Researcher: The site on this Streptomyces PknH-like extracellular domain-containing protein mixes small greasy patches with polar side chains and glycine-rich loops. How does a nanobody cover the grease without stranding the polar groups?

The target is: MALLTKPLLTSALLPLSQMPAGWSTDNSSTSSGDKTFCDYRQPHKAQVQVFRTFQKGGGLTATVASVGLRQYASASDAAESFAAMEKALESCHKETYQGSVLKYSPMSVDKLGDSSLGVRIDSDGTTALQQFTLDGPTLINVGTGGLADAEADTAIKLLRDQVDRYEAAARQ

The starting nanobody, numbered sequentially like the target, is: DVQLQASGGGSVQAGGSLRLSCVASQNVLGSPFVGWYRQVPGSQRERVALILFDLIFYAGSVEGRFTISRDNAKNSIYLQMNNLKPEDSAVYYCRANPKRTYWGQGTQVTVSS

Folding the sequences together gives this model.
């Protein structure tokens, strides 16, 4: 997998045209990036990070999605970062974060890239799904969340589509 | 069973700025979902800004003009509104975990041309 410039990584993010019907863009601001999973601390800092966000619906039951690409200096740095996250999630089933209890449970994901993992996060009747695929020097992330349904089938499809789009760009 | 109260609204001329604050009766603003909503009479409430974990989403109509922030030490969320337009006139509400919070009365923002 080749290292991509920031413009090329940005173009590798899923566009609105590849989202299912009913989704619209919701331009993301800069990620805060501070919250992790329990005691996970990143062993390496990504050199380039790009994200795009979407929403479906507009009322109380709206669902949101994000797609992200985090490119490290090397495949080894990316793999170490993925392994550290995987290890933290093995021992982290819940935490209290700023007065709310976050419950973590495994989420089934397709086997994509070099490795994939998924986590379901529940807090007070809200659900977020976070999926990660390690692919060469890049950590691919798809997140969804919503009050009524985090749309797990959609989330799984989005990860496959995002991985495919990234691989097409990184193999040119 | 948790009351959220938005404040900081008022009247302002187009191009002006306001900063809204949200106070909770209990420590619920650490929820993975916290957000600002607005409503014009006769319309459905619309989401203006949302924090999901550490990701931030904005309605297209307010992008680049509004900024949501969270101060976890103060159990508060804020909405900084710059370059206000008459179309931004509405009652603004904050919410965290809507299944367990009430809308309250919100705070009125009125932007005159």

Modeller: We can follow that swap by swap, comparing each step with the baseline, the best design so far. Every structure and binding effect here is computed, not measured.

Researcher: The first step is P32->I with R100->T. Binder P32 rests on target L102 and S123, and binder R100 forms a salt bridge with target D124. Does the pair impair binding?

Modeller: No, predicted binding is left intact, and the baseline stays. Isoleucine also reaches target I121, T126 and T127, while threonine finds no lasting partner. Extra packing may offset the lost salt bridge, or neither may matter much.

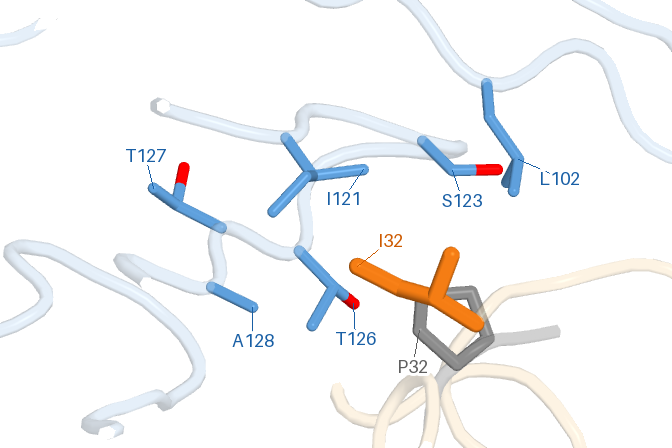
Binder P32->I beside target L102, I121 and S123, with the old side chain gray, the new one orange and target residues blue. Only one of the repeated predictions is pictured each time, with dashes for its possible hydrogen bonds; some don't hold up in repeat predictions, and the text doesn't count them.

Researcher: Next come F57->S and R100->K. Binder F57 lies against target D26, T53 and V64, and R100 pairs with target D124. Is binding more or less avid?

Modeller: Apparently neither in the prediction, so neither swap is kept. Serine hydrogen-bonds to target D26 and Q55 and still meets V64, perhaps compensating for the ring. Lysine makes no stable contact, so this salt bridge seems dispensable.

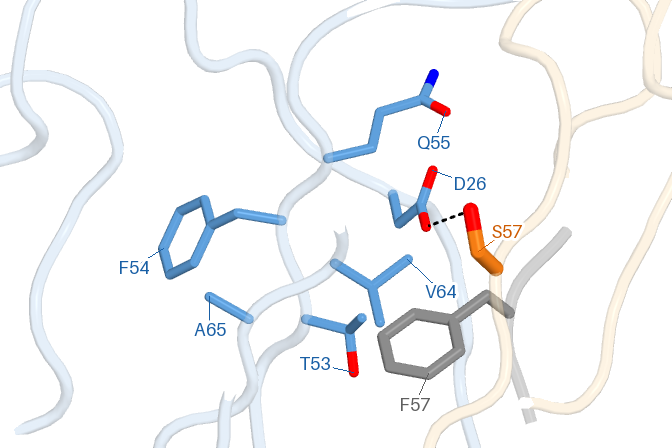
Binder F57->S near target D26, T53, Q55 and V64.

Researcher: Binder G30, in CDR1, only grazes target Y97, Q98 and S100. Does the G30->S variant retain less affinity than the baseline?

Modeller: No, it is predicted to hold more, and becomes the baseline. Serine sits against target G99, and its backbone hydrogen-bonds to target S100. Being less flexible than glycine, it may steady the loop.

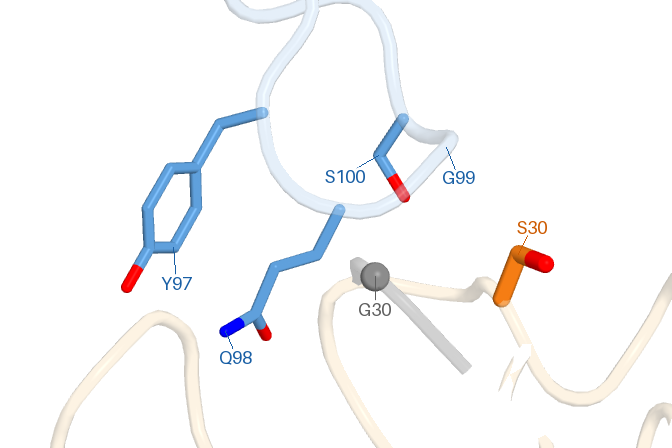
Binder G30->S alongside target Q98, G99 and S100.

Researcher: Binder S31 brushes target S100, and binder R95 hydrogen-bonds to the backbone of target L60. Could S31->Y with R95->I boost avidity?

Modeller: No, predicted binding drops sharply, and the pair is discarded. There is no reliable docked arrangement to inspect. Tyrosine may crowd the loop, and isoleucine cannot supply arginine's hydrogen bond, but either swap could be responsible.

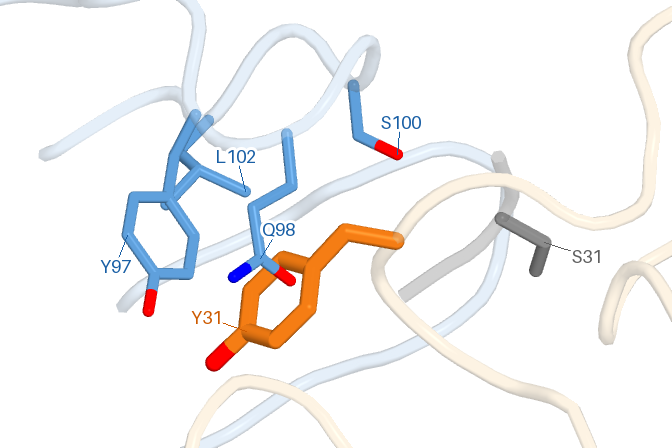
Binder S31->Y, overlaid on the earlier design's pose, near target Y97, S100 and L102.

Researcher: Binder F53 nestles among target L102, I121, S123, T126, T127 and A128, and binder Y58 shares a backbone hydrogen bond with target N27. Rate F53->Y with Y58->L for affinity.

Modeller: Strongly negative, by prediction, so the baseline stands. The binder's placement becomes uncertain. Leucine can still make backbone bonds, so the old contacts offer no simple explanation, and this step cannot separate the swaps.

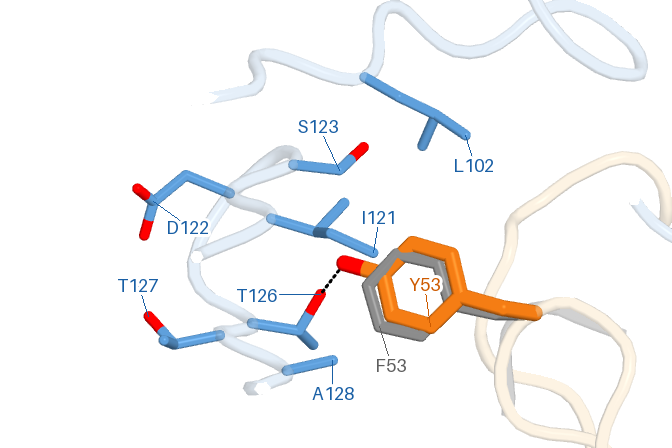
Binder F53->Y among target L102, I121, T126 and A128.

Researcher: Binder D54 leans on target K35 and Y97, while binder I56 skims target S28 and S29. Does D54->Y with I56->T impair binding?

Modeller: No, computed binding is about the same, and we keep the baseline. Tyrosine meets the same two residues, and threonine stays at the fringe. That suggests a negative charge beside target K35 is not essential.

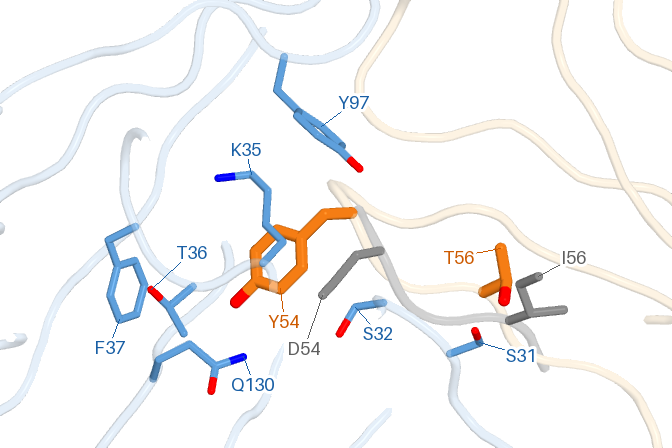
Binder D54->Y and I56->T near target S31, K35 and Y97.

Researcher: Binder L55 has only a glancing contact with target S66. After L55->Q, is binding more or less avid?

Modeller: It looks unchanged in the model, so leucine stays. Glutamine comes near target S32, S66 and Q130 without engaging them. With so little buried, polarity probably makes little difference.

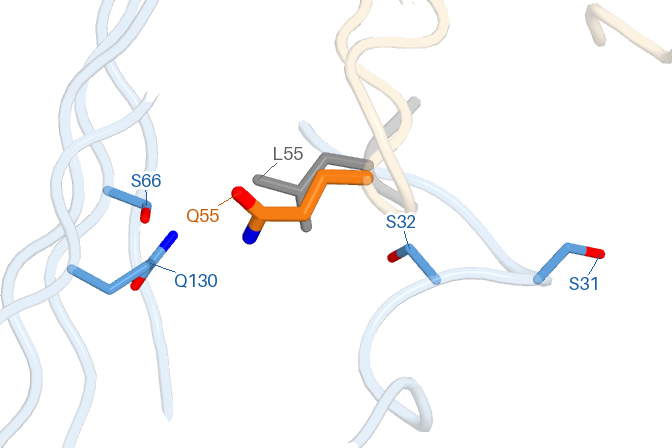
Binder L55->Q near target S32, S66 and Q130.

Researcher: Now S30->Y with I56->T. Binder S30 contacts target G99 and S100, and I56 hardly reaches target S28 and S29. Does this variant retain less affinity?

Modeller: Yes, it is expected to retain less, and is dropped. It has no dependable pose. Since I56->T was tolerated in an earlier pair, tyrosine is the likelier cause, perhaps being too bulky so close to the target's loop.

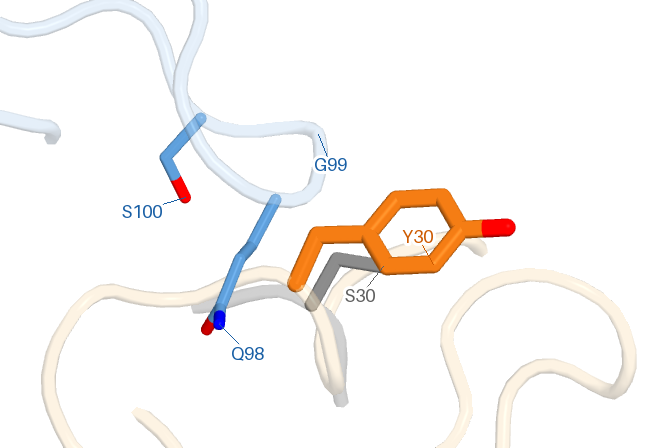
Binder S30->Y beside target Q98, G99 and S100.

Researcher: In CDR3, binder P98 and K99 both rest against target D124. Could P98->R with K99->G boost avidity?

Modeller: Yes, the prediction improves, and both enter the baseline. Arginine forms a salt bridge with target D124 and hydrogen-bonds to target S100 and the backbone of target G99. The new glycine bonds to D124 backbone to backbone. The positive charge seems better placed, and glycine may let the loop approach, though the credit belongs to the pair.

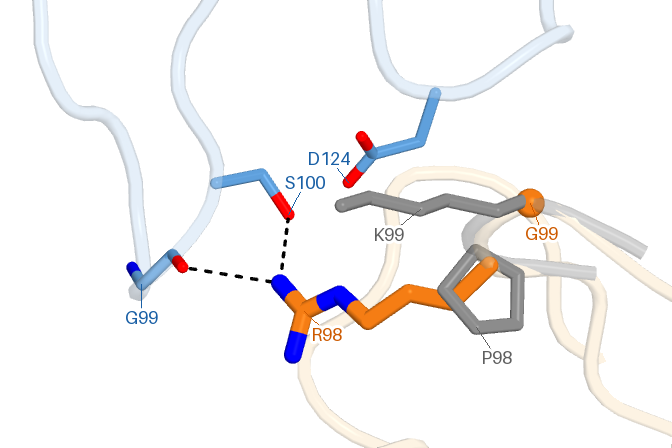
Binder P98->R and K99->G with target G99, S100 and D124.

Researcher: Binder F33 covers target A62 and L147, and L55 lightly touches target S32, G33, S66 and Q130. Rate F33->M with L55->M for affinity.

Modeller: Positive, the model suggests, and both carry forward. Binder M33 keeps the ring's partners and adds target T126 and G146, while binder M55 settles against target S32. Flexible methionines may follow this surface more closely, but their separate contributions are unknown.

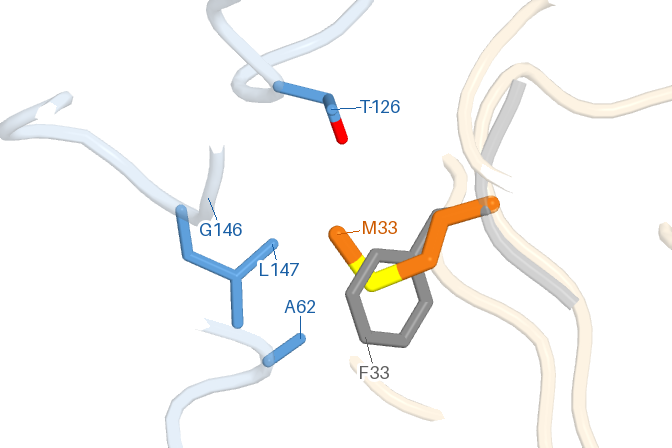
Binder F33->M against target A62, T126, G146 and L147.

Researcher: Binder F53 occupies the patch around target L102, I121 and A128, with D54 against target K35 and Y97. Does F53->R with D54->E impair binding?

Modeller: Yes, predicted binding is severely impaired, and the baseline holds. The binder shifts. Arginine hydrogen-bonds to target T126 and the G146 backbone but abandons L102 and I121, while glutamate moves to target I121 and Q130. Binder S30 loses its bond to target S100. The new polar contacts probably cannot repay displacing a ring from a greasy patch.

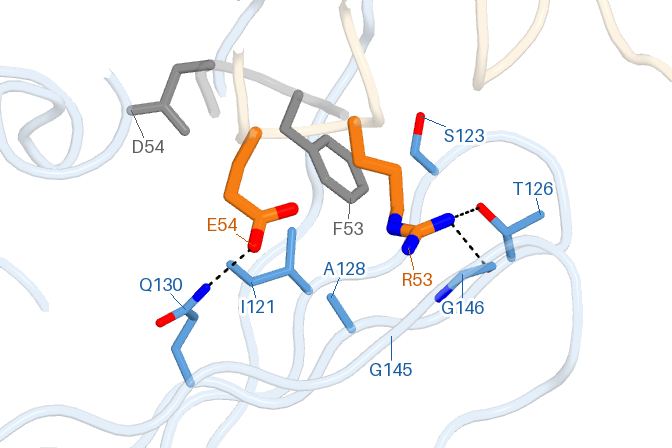
Binder F53->R and D54->E near target I121, T126, Q130 and G146.

Researcher: Take F53->Y with N97->H. Binder F53 sits on that same patch, and binder N97 touches target L147. Is binding more or less avid?

Modeller: More avid, according to the prediction, and this becomes the baseline. Tyrosine keeps most of the ring's packing and adds hydrogen bonds to target T126 and the backbones of T126 and T127. Histidine spans target G125 and L147. Tyrosine seems to suit a greasy patch with a polar rim, though histidine may share the credit. The earlier loss with F53->Y may therefore reflect Y58->L, or the different baseline.

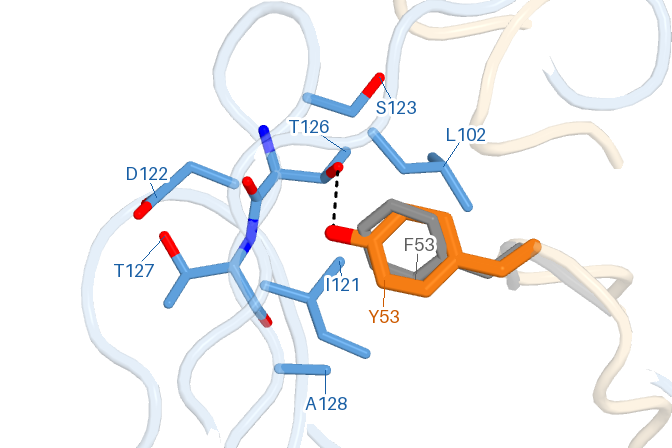
Binder F53->Y with target L102, I121, T126 and T127.

Researcher: With binder Y53 and H97 making those contacts, does the variant with Y53->T and H97->Q retain less affinity?

Modeller: Yes, its computed affinity is lower, so both rings stay. Threonine reaches only target T126 and A128 and makes none of tyrosine's hydrogen bonds. Glutamine keeps target L147 but loses G125. A hydroxyl apparently cannot substitute without the ring's reach, although both swaps reduce contact.

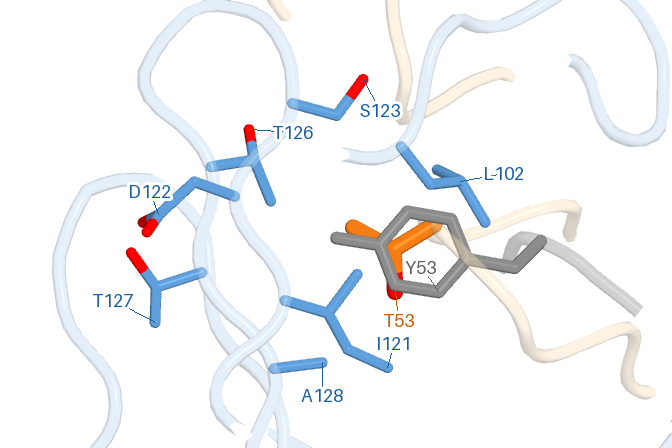
Binder Y53->T near target L102, I121, T126 and A128.

Researcher: Binder P32 now lies against target S100, S123, D124 and T126, and binder R98 holds target D124 and the G99 backbone. Could P32->D with R98->N boost avidity?

Modeller: No, expected binding falls steeply, and neither is retained. The model finds no convincing placement. Putting an acid beside target D124 while removing its positive partner plausibly turns attraction into repulsion.

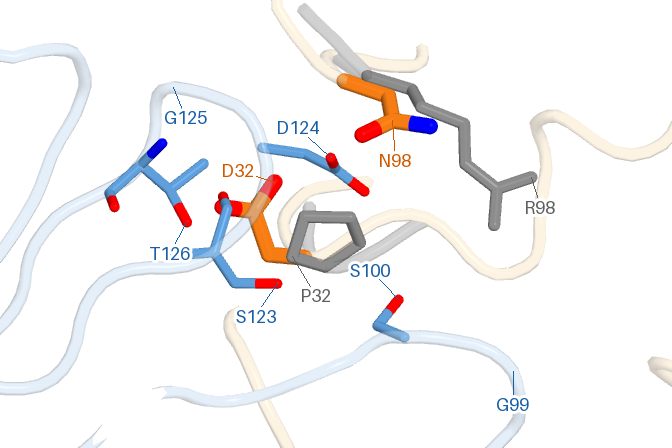
Binder P32->D and R98->N, overlaid on the earlier design's pose, around target S100, S123 and D124.

Researcher: Binder I56 just grazes target T30. Rate I56->T alone for affinity.

Modeller: Null, most likely, as modelled, so isoleucine remains. Threonine merely brushes target S32. The position seems peripheral, which supports blaming S30->Y for the earlier paired loss.

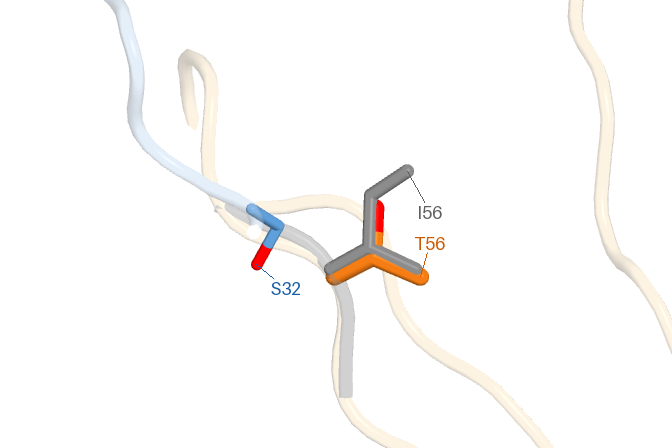
Binder I56->T near target S32.

Researcher: Binder S30 hydrogen-bonds through its backbone to target S100. Does S30->G impair binding?

Modeller: Yes, predicted binding is impaired, and serine stays. Glycine keeps that bond, so the bond alone cannot explain serine's advantage. Farther away, binder Y37 loses packing on target G59, and binder R47 loses a backbone bond to target G58. A looser loop could unsettle the fit, but the local contacts do not show why.

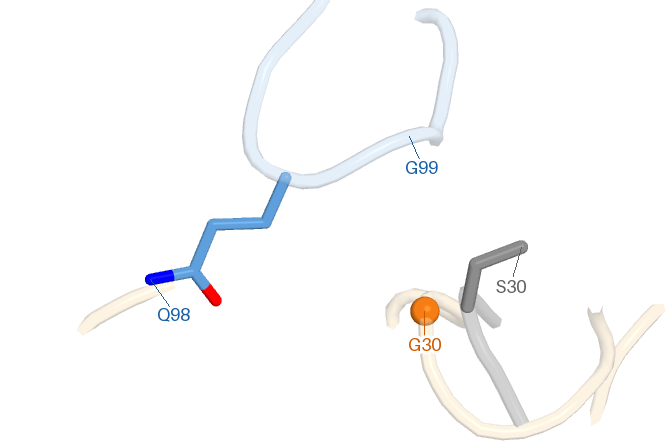
Binder S30->G beside target Q98 and G99.

Researcher: Binder F57 rests on target T53 and V64, while binder R98 pairs with target D124 and bonds to the G99 backbone. After F57->S with R98->K, is binding more or less avid?

Modeller: Less avid, the prediction says, so the baseline is unchanged. Serine trades the ring's packing for a hydrogen bond to target D26. Lysine keeps the backbone bond and still touches target D124, but the salt bridge disappears. F57->S was tolerated in an earlier pair, which points tentatively to lysine: charge alone may not replace arginine's forked geometry.

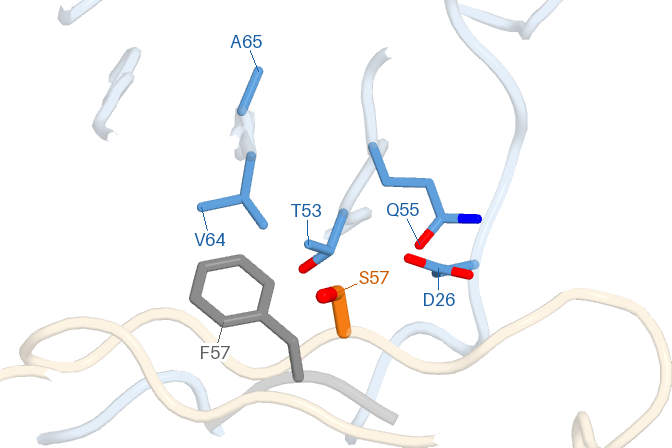
Binder F57->S near target D26, T53 and V64.

Researcher: Which design comes out best overall?

Modeller: The one carrying G30->S, F33->M, F53->Y, L55->M, N97->H, P98->R and K99->G. It is predicted to bind far better than the start, with a confidently modelled interface.

Its sequence is: DVQLQASGGGSVQAGGSLRLSCVASQNVLSSPMVGWYRQVPGSQRERVALILYDMIFYAGSVEGRFTISRDNAKNSIYLQMNNLKPEDSAVYYCRAHRGRTYWGQGTQVTVSS

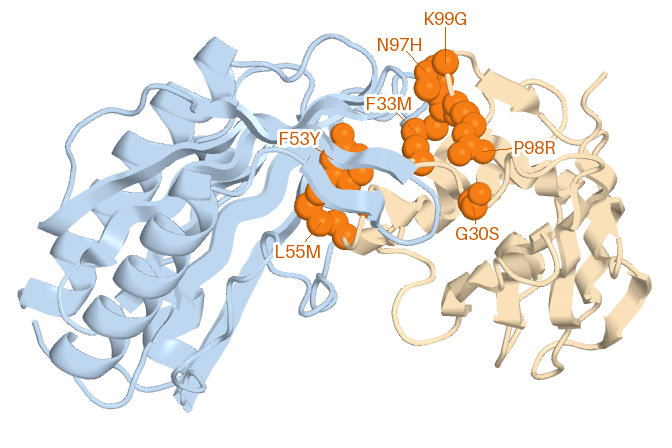
The final complex, with the target pale blue, the binder pale orange and side chains that differ from the start as orange spheres.

Researcher: What does this target want from a binder?

Modeller: The predictions favor an aromatic ring at binder position 53, covering target L102, I121 and A128, with tyrosine able to bond at the rim. They favor arginine at binder 98 and glycine at 99, engaging target D124 through side chain and backbone, and serine at binder 30 beside the target's Q98 to S100 loop. Binder M33 and H97 cover target L147, though each arrived with another swap.

Binder Y37, R95 and W103 gather around target L60, and binder R47 pairs with target D26, but none is tested alone. Binder 55 and 56 look tolerant, as do 54 and 100 on evidence from pairs.

The predictions disfavor glycine at binder 30 and, judging from paired swaps, bulk there, a charged or short side chain at 53, an acid at 32 and replacing R98. The pairs S31->Y with R95->I and F53->Y with Y58->L also look best avoided.